The starting design was an antibody Fv directed at a DUF982 domain-containing protein from Pseudaminobacter manganicus. Every structure and binding effect described here was computed rather than measured.

Target sequence: MNRLQFFSSVRVSRGSGHPVEDIENVAEALAFLREWPVGRRGPVYRCAFNCCSAAMAMQMTAEEARKSFTGFARITGLLVDSGTPPLPVGREAKPGTLAH

Starting design, numbered sequentially along each chain: VH: EVQLLESGGGLVQPGGSLRLSCAASGFTFDEFFMAWVRQAPGKGLEWVSLLLNIVDLTYYADSVKGRFTISRDNSKNTLFLQMNRLRVEDTAVYFCVRSVVDDDGTENLWGRGTLVTVSS VL: DIQMTQSPSTLSASVGDRVTMTCRASQTINKGLAWYQQKPGKAPKLLIYQASSLESGIPSRFSGSGSGTEFTLTISSLQPDDVATYYCQQSFDDFTFGLGTKVEIK

In silico complex, binder last:
Amino acid sequence: MNRLQFFSSVRVSRGSGHPVEDIENVAEALAFLREWPVGRRGPVYRCAFNCCSAAMAMQMTAEEARKSFTGFARITGLLVDSGTPPLPVGREAKPGTLAH
Amino acid sequence: EVQLLESGGGLVQPGGSLRLSCAASGFTFDEFFMAWVRQAPGKGLEWVSLLLNIVDLTYYADSVKGRFTISRDNSKNTLFLQMNRLRVEDTAVYFCVRSVVDDDGTENLWGRGTLVTVSS
Amino acid sequence: DIQMTQSPSTLSASVGDRVTMTCRASQTINKGLAWYQQKPGKAPKLLIYQASSLESGIPSRFSGSGSGTEFTLTISSLQPDDVATYYCQQSFDDFTFGLGTKVEIK
Repeated sequence: MNRLQFFSSVRVSRGSGHPVEDIENVAEALAFLREWPVGRRGPVYRCAFNCCSAAMAMQMTAEEARKSFTGFARITGLLVDSGTPPLPVGREAKPGTLAH
Repeated sequence: EVQLLESGGGLVQPGGSLRLSCAASGFTFDEFFMAWVRQAPGKGLEWVSLLLNIVDLTYYADSVKGRFTISRDNSKNTLFLQMNRLRVEDTAVYFCVRSVVDDDGTENLWGRGTLVTVSS
Repeated sequence: DIQMTQSPSTLSASVGDRVTMTCRASQTINKGLAWYQQKPGKAPKLLIYQASSLESGIPSRFSGSGSGTEFTLTISSLQPDDVATYYCQQSFDDFTFGLGTKVEIK
């Protein structure tokens, strides 16, 4: 199971009445993207999908995929600012590839 | 200082071509979204083209698709817009834009613009 | 295709007034909306992203609100430096701008 962990989660909300989701790996980001309405898949969606797909194929790192997904979440207004700091110092590193 | 500097605008006849350049200084293009946005005289803003650097993908507004090409030269830290088959309605000030796409979300940088006039 | 409608087209107010302007999207864009300020002869400047997040270096008298289809930019106390045209932009489907609201001082 190739999940490709993120160094830090991407916190998103689908909108009013939906719980906040912590997207912690490439597989979860792709699952989120696959649920996105087909008619609402613009350039930034396609960037995120392509980056996450490339990461699953070991052609990109999990961090590159995380950045593209964050960009999608930001531009579409999904991103939830929790005040969460960057990846905490001293946490066990999860470099985001399962090919190791 | 961090800035974007457009050049290559000018007067051109309908059906002609121009190549716009945008030189970046004080930063590298690496993971930024780069864009061209235009403003016709006395009109509002219209996005033209987008370069998604991390995946090397390009997108175009329908009004310019097939006629304009966005590209870059990372060794020169320069963005380009090749404009072919120009029309009078392409007359505008063209801005180069950098957008930050990360957790910080705080940077959006515009050049000062370059004027393209398409007139017979 | 999402249409972005700004109102009013022109707004006149006195220094110190609370000023509001609106942006409406023809379909939901969640919070995928930005506000820009443009002064004559200058490039636009980002004020607000993600509907309500204040860009670094922007005075706190600017605030944004809204989600879905209706959005508001507020200037809590209008200053002479705020004379400009204000544009909204959606980033949900593409990067469509509104037509702008021109703010003037009486």

Heavy-chain CDR-H1 and CDR-H2 lay against the target helix bearing Pro43, Cys47 and Cys51, while CDR-H3 reached target Arg66, Gly71 and Arg74. The light chain met the target around Arg40 and from Ile75 to Leu79. Each candidate was compared with the template, the best design up to that point.

## Heavy-chain V55M

With V55M in CDR-H2, predicted affinity increased. Valine had packed against target Cys47 and Cys51, whereas methionine touched Asn50, Cys51 and Met60, plausibly because its longer, flexible side chain could reach along this largely nonpolar patch. Heavy-chain Phe32 also gained contacts with target Val44 and Gly71. This candidate became the template.

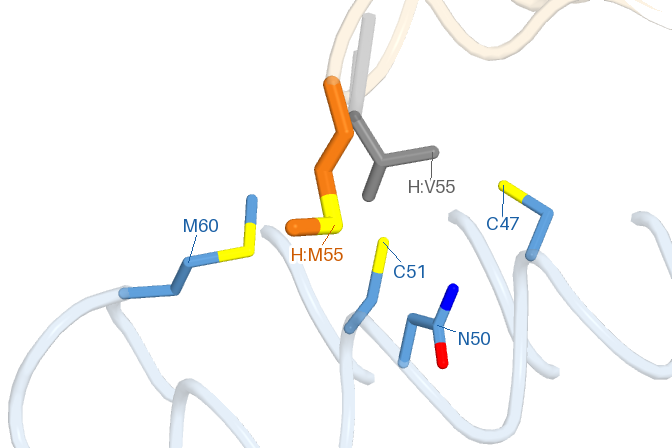
Heavy-chain V55M beside target Cys47, Asn50, Cys51 and Met60, with the old side chain gray, the new one orange and target residues blue. In every panel, a dashed line is a polar contact in that particular model; the discussion ignores those that don't recur across predictions.

## Heavy-chain M55V+E107I+N108A, light-chain D94E

Predicted binding was greatly reduced by these edits, and no reliable pose emerged. Only heavy-chain Met55 had made steady target contacts, but valine there had been compatible with the starting pose, so the contacts did not explain the loss.

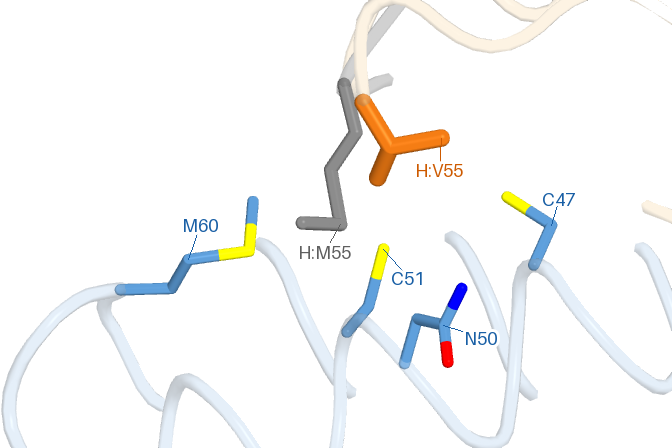
Heavy-chain M55V, overlaid on the earlier pose, near target Cys47, Asn50, Cys51 and Met60.

## Heavy-chain Y59W

Y59W in CDR-H2 was predicted to weaken binding. Both rings packed against target Pro43 and Arg46, but only tyrosine hydrogen-bonded to the Pro43 backbone. Losing that bond, along with the packing of heavy-chain Phe32, may have accounted for the decline.

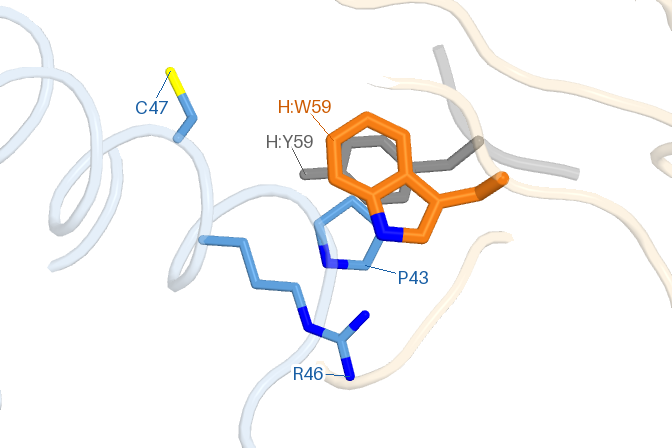
Heavy-chain Y59W near target Pro43, Arg46 and Cys47.

## Light-chain N30Y

Predicted affinity decreased sharply with N30Y in CDR-L1. Asparagine had only brushed target Arg14 and Thr76 to Leu78. Tyrosine packed against Arg14 and Leu78, but the pose shifted and heavy-chain Phe32 and Leu57 lost contacts, suggesting that the ring fitted only by moving the antibody.

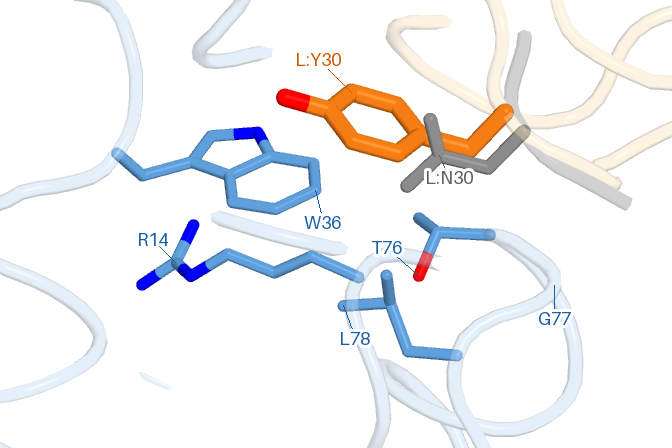
Light-chain N30Y among target Arg14, Trp36, Thr76, Gly77 and Leu78.

## Heavy-chain F32L+M55L, light-chain Q50Y+S53I

This combination was predicted to impair binding severely. In the heavy chain, Leu32 lost the phenylalanine's hold on target Val44 and Gly71, and Leu55 no longer reached Asn50. Light-chain Tyr50 gained contacts along target Gly77 to Leu79 but gave up a hydrogen bond to Arg74, while light-chain Ile53 only grazed target Gly83. The pose shifted, and no single edit could be blamed.

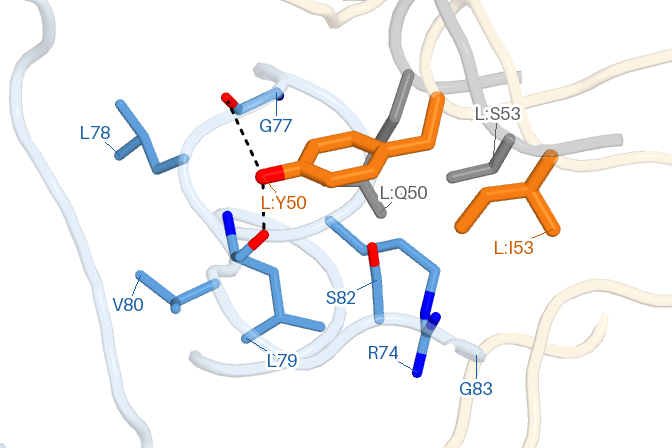
Light-chain Q50Y+S53I near target Arg74, Gly77, Leu78 and Leu79.

## Heavy-chain L52F

L52F in CDR-H2 was predicted to strengthen binding. Phenylalanine kept leucine's contacts with target Pro43 and Cys47 and added Val44, probably covering this hydrophobic helix face more fully. The gain came even though heavy-chain Tyr59 lost its hydrogen bond to the target, so that bond was not essential. The edit joined Met55 in the template.

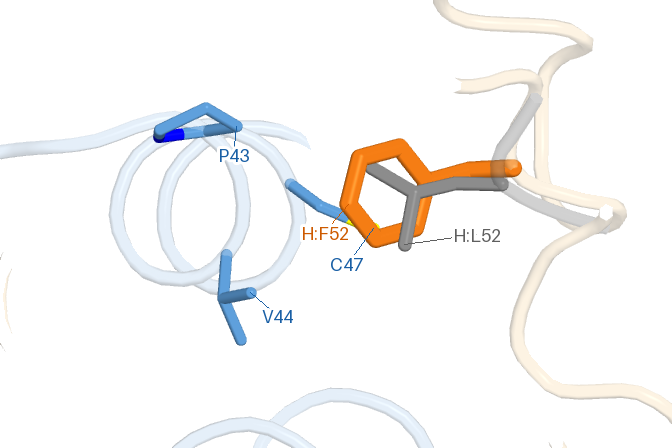
Heavy-chain L52F against target Pro43, Val44 and Cys47.

## Light-chain N30T

N30T left predicted binding essentially unchanged. Threonine replaced asparagine's glancing contacts with a hydrogen bond to the backbone of target Thr76 and packing against Leu78. The small side chain apparently fitted where tyrosine had not, but it was not adopted here.

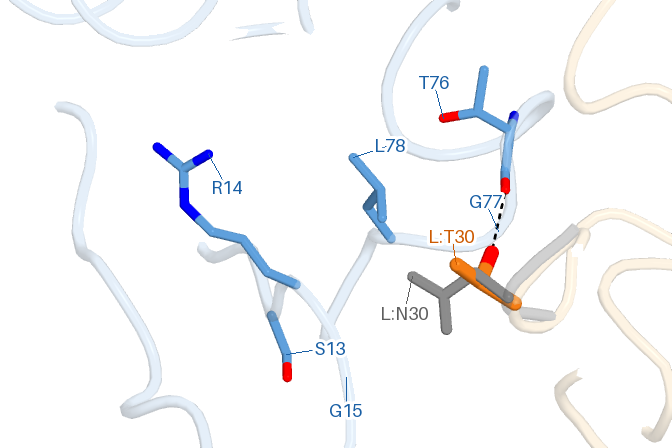
Light-chain N30T near target Arg14, Thr76, Gly77 and Leu78.

## Heavy-chain F32Y

Predicted affinity held steady with F32Y in CDR-H1. The ring still packed against target Val44, Gly71 and Ile75, and its hydroxyl bonded to the Phe72 backbone. That bond may merely have repaid the cost of removing water from the hydroxyl.

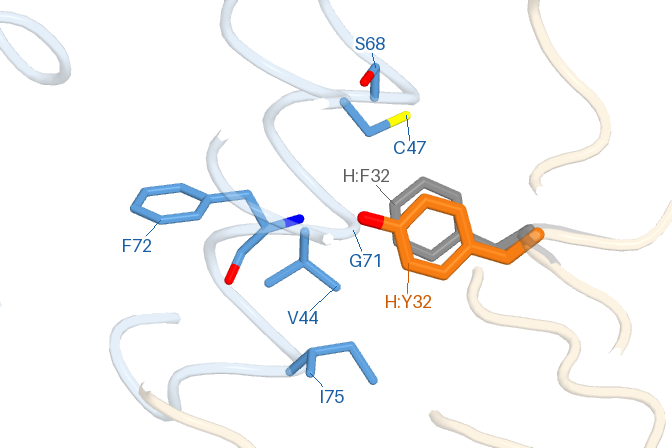
Heavy-chain F32Y beside target Val44, Gly71, Phe72 and Ile75.

## Light-chain S91V

With S91V in CDR-L3, predicted affinity decreased. Valine still packed against target Ile75 but could not make serine's hydrogen bond to its backbone, and light-chain Phe95 also lost contact with Ile75. A small polar side chain seemed the better partner here.

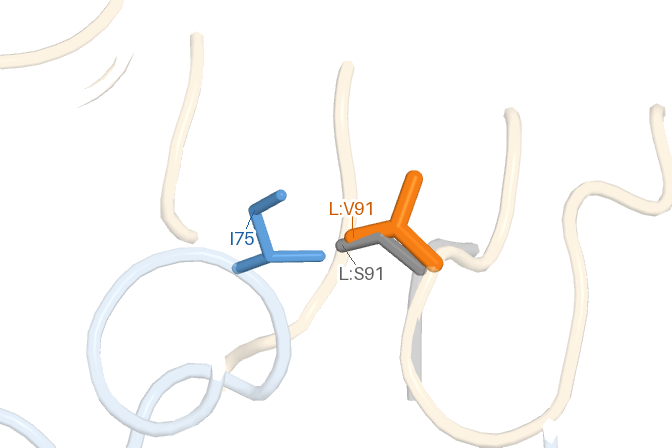
Light-chain S91V beside target Ile75.

## Heavy-chain T106S

T106S in CDR-H3 made no appreciable difference to predicted binding. Both side chains only skimmed target Arg74, so removing a methyl group probably cost little.

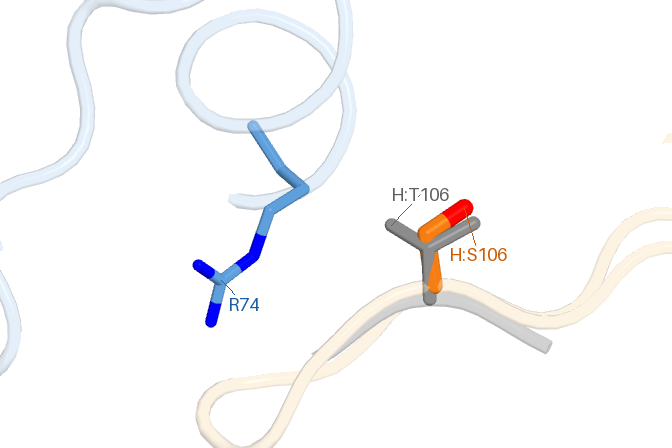
Heavy-chain T106S near target Arg74.

## Light-chain T28P

Predicted binding was unchanged by T28P in CDR-L1. This position hydrogen-bonded to target Arg40 through its own backbone, and proline preserved that bond.

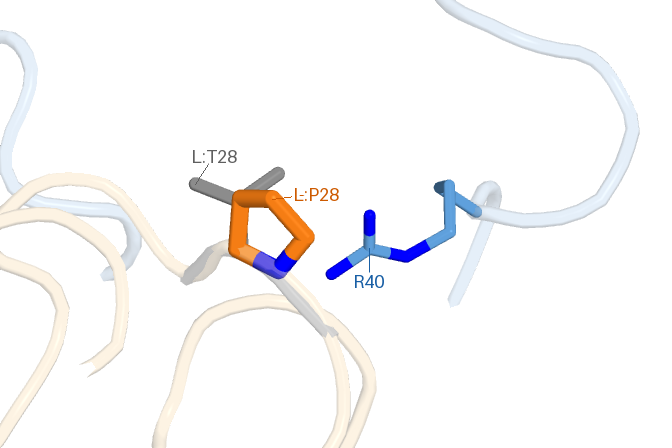
Light-chain T28P beside target Arg40.

## Heavy-chain D104S

D104S in CDR-H3 had no clear effect on predicted affinity. Aspartate had lain at the fringe of target Arg74 and Lys94 without forming a salt bridge, and serine still brushed Arg74. The charge apparently contributed little.

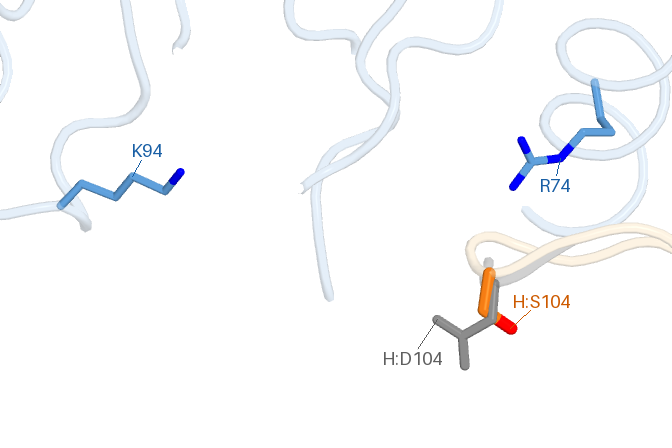
Heavy-chain D104S near target Arg74 and Lys94.

## Light-chain N30Q+S91G+D93N+F95L

Together, these edits were predicted to impair binding. Light-chain Gln30 and Asn93 gained hydrogen bonds to the backbones of target Arg14 and Gly42, respectively. However, CDR-L3 lost its salt bridge to target Arg40, its hydrogen bond to Ile75 and its aromatic packing against Val44 and Ile75. The losses presumably outweighed the gains, though their shares could not be separated.

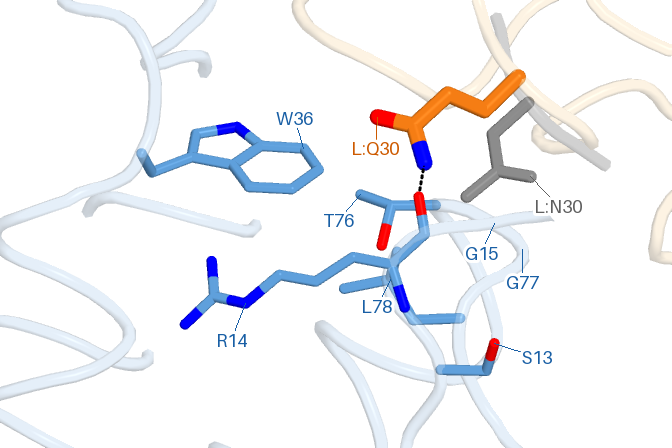
Light-chain N30Q near target Arg14, Trp36, Thr76 and Leu78.

## Heavy-chain D102N+T106I+N108Q, light-chain N30T

Predicted binding was improved by this set. Heavy-chain Ile106 packed against target Arg74, which threonine had only skimmed, perhaps exploiting the nonpolar stem of the arginine. Heavy-chain Asn102 kept the backbone hydrogen bond to that arginine, and heavy-chain position 108 remained without steady contact.

Light-chain Thr30 again engaged target Thr76 and Leu78, but it had been neutral alone, and no edit could be credited individually. All four entered the template.

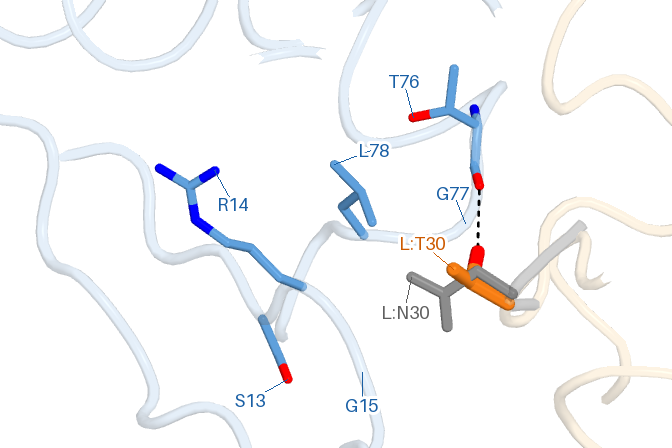
Light-chain N30T beside target Arg14, Thr76, Gly77 and Leu78.

## Light-chain G32A

G32A in CDR-L1 left predicted affinity about where it was. Alanine packed against target Thr76, which glycine had hardly touched, but light-chain Thr30, Phe92 and Phe95 each lost a contact, possibly cancelling the gain.

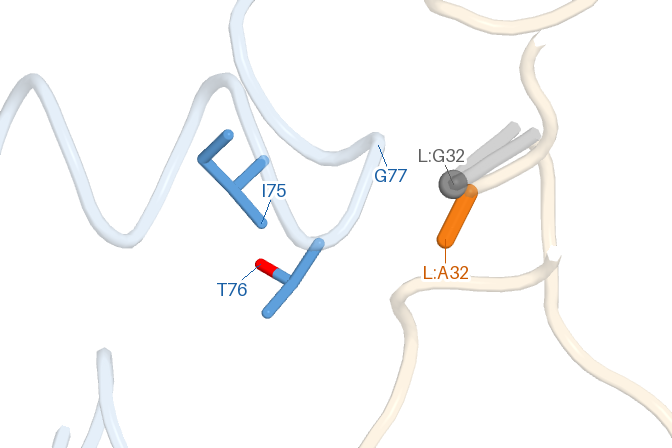
Light-chain G32A near target Ile75, Thr76 and Gly77.

## Heavy-chain M55V+L57I+N102D, light-chain S53T

Predicted binding was about the same after these edits. Heavy-chain Val55 returned to target Cys47 and Cys51, while heavy-chain Ile57 exchanged Cys47 for Arg46 and kept Asn50. Heavy-chain Asp102 retained the backbone bond to target Arg74, and light-chain position 53 still made no steady contact. Methionine's earlier advantage therefore seemed to depend on its surroundings.

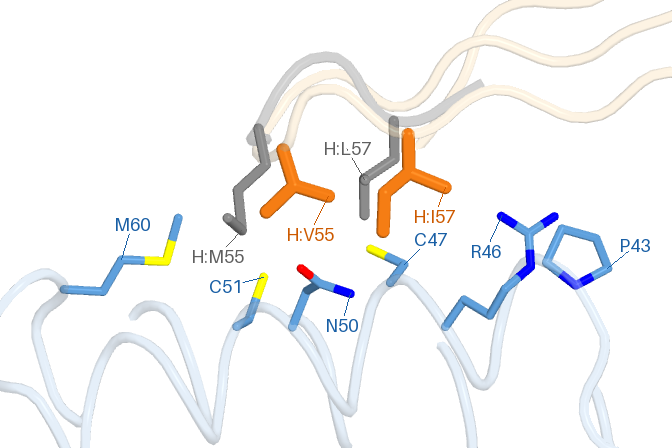
Heavy-chain M55V+L57I near target Arg46, Cys47, Asn50, Cys51 and Met60.

## Heavy-chain E31D

E31D in CDR-H1 was neutral for predicted binding. Neither acidic side chain made steady contact with the target.

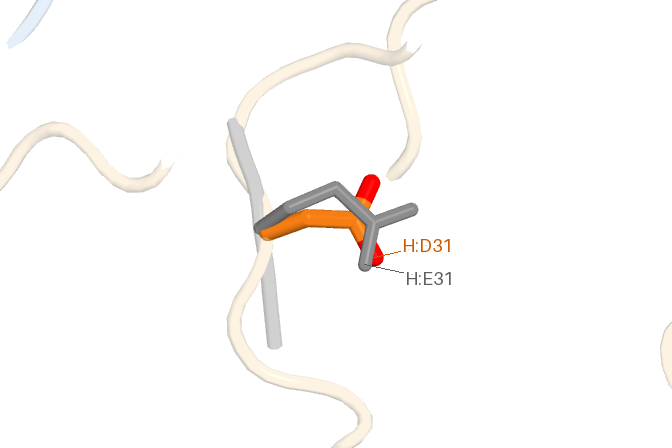
Heavy-chain E31D, with no target residue close enough to be drawn.

## Heavy-chain L57M

With L57M in CDR-H2, predicted affinity scarcely moved. Methionine added target Arg46 to leucine's contacts with Cys47 and Asn50, while heavy-chain Phe32 and light-chain Asp93 each lost a contact. The position appeared to tolerate several aliphatic shapes.

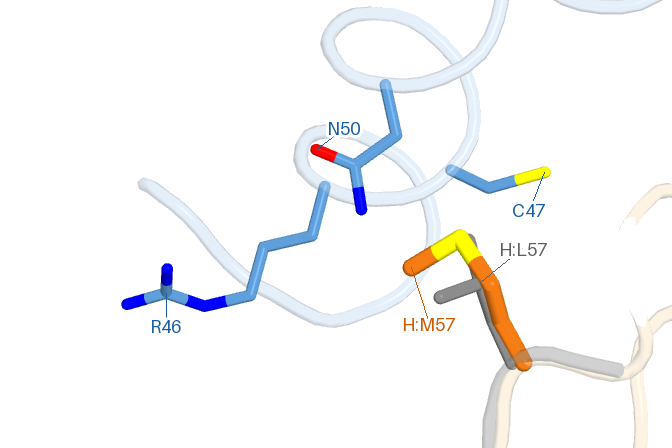
Heavy-chain L57M beside target Arg46, Cys47 and Asn50.

## The design and its target

The best design carried heavy-chain L52F+V55M+D102N+T106I+N108Q and light-chain N30T. Its interface was modelled with confidence, and its predicted binding was greatly improved over the start.

Final design: VH: EVQLLESGGGLVQPGGSLRLSCAASGFTFDEFFMAWVRQAPGKGLEWVSLLFNIMDLTYYADSVKGRFTISRDNSKNTLFLQMNRLRVEDTAVYFCVRSVVNDDGIEQLWGRGTLVTVSS VL: DIQMTQSPSTLSASVGDRVTMTCRASQTITKGLAWYQQKPGKAPKLLIYQASSLESGIPSRFSGSGSGTEFTLTISSLQPDDVATYYCQQSFDDFTFGLGTKVEIK

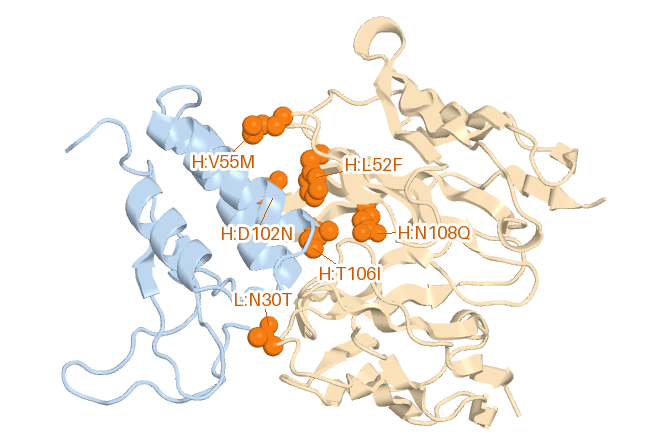
The final complex, with the target pale blue, the binder pale orange and side chains that differ from the start as orange spheres.

The predictions favored hydrophobic cover for the target surface formed by Pro43, Val44, Cys47, Cys51 and Met60. In the heavy chain, this meant phenylalanine at 52, an aromatic ring at 32, aliphatic residues at 54 and 57, and methionine at 55, although valine was tolerated there in one combination. Target Arg74 was held by heavy-chain backbone bonds at 102 and 103 and by packing from Val101 and Ile106 of the same chain, while heavy-chain Asp103 paired with target Arg66.

In the light chain, the predictions favored serine at 91 for the backbone of target Ile75, and a small polar residue at 30. The best design also kept light-chain Asp93 against target Arg40, Gln50 against target Arg74 and Leu79, and packing from light-chain Phe92 and Phe95, though none was tested alone.

The predictions argued against tyrosine at light-chain 30, valine at light-chain 91, tryptophan at heavy-chain 59, and giving up several CDR-L3 contacts at once. An added contact was often not enough, particularly when it came at the expense of existing ones.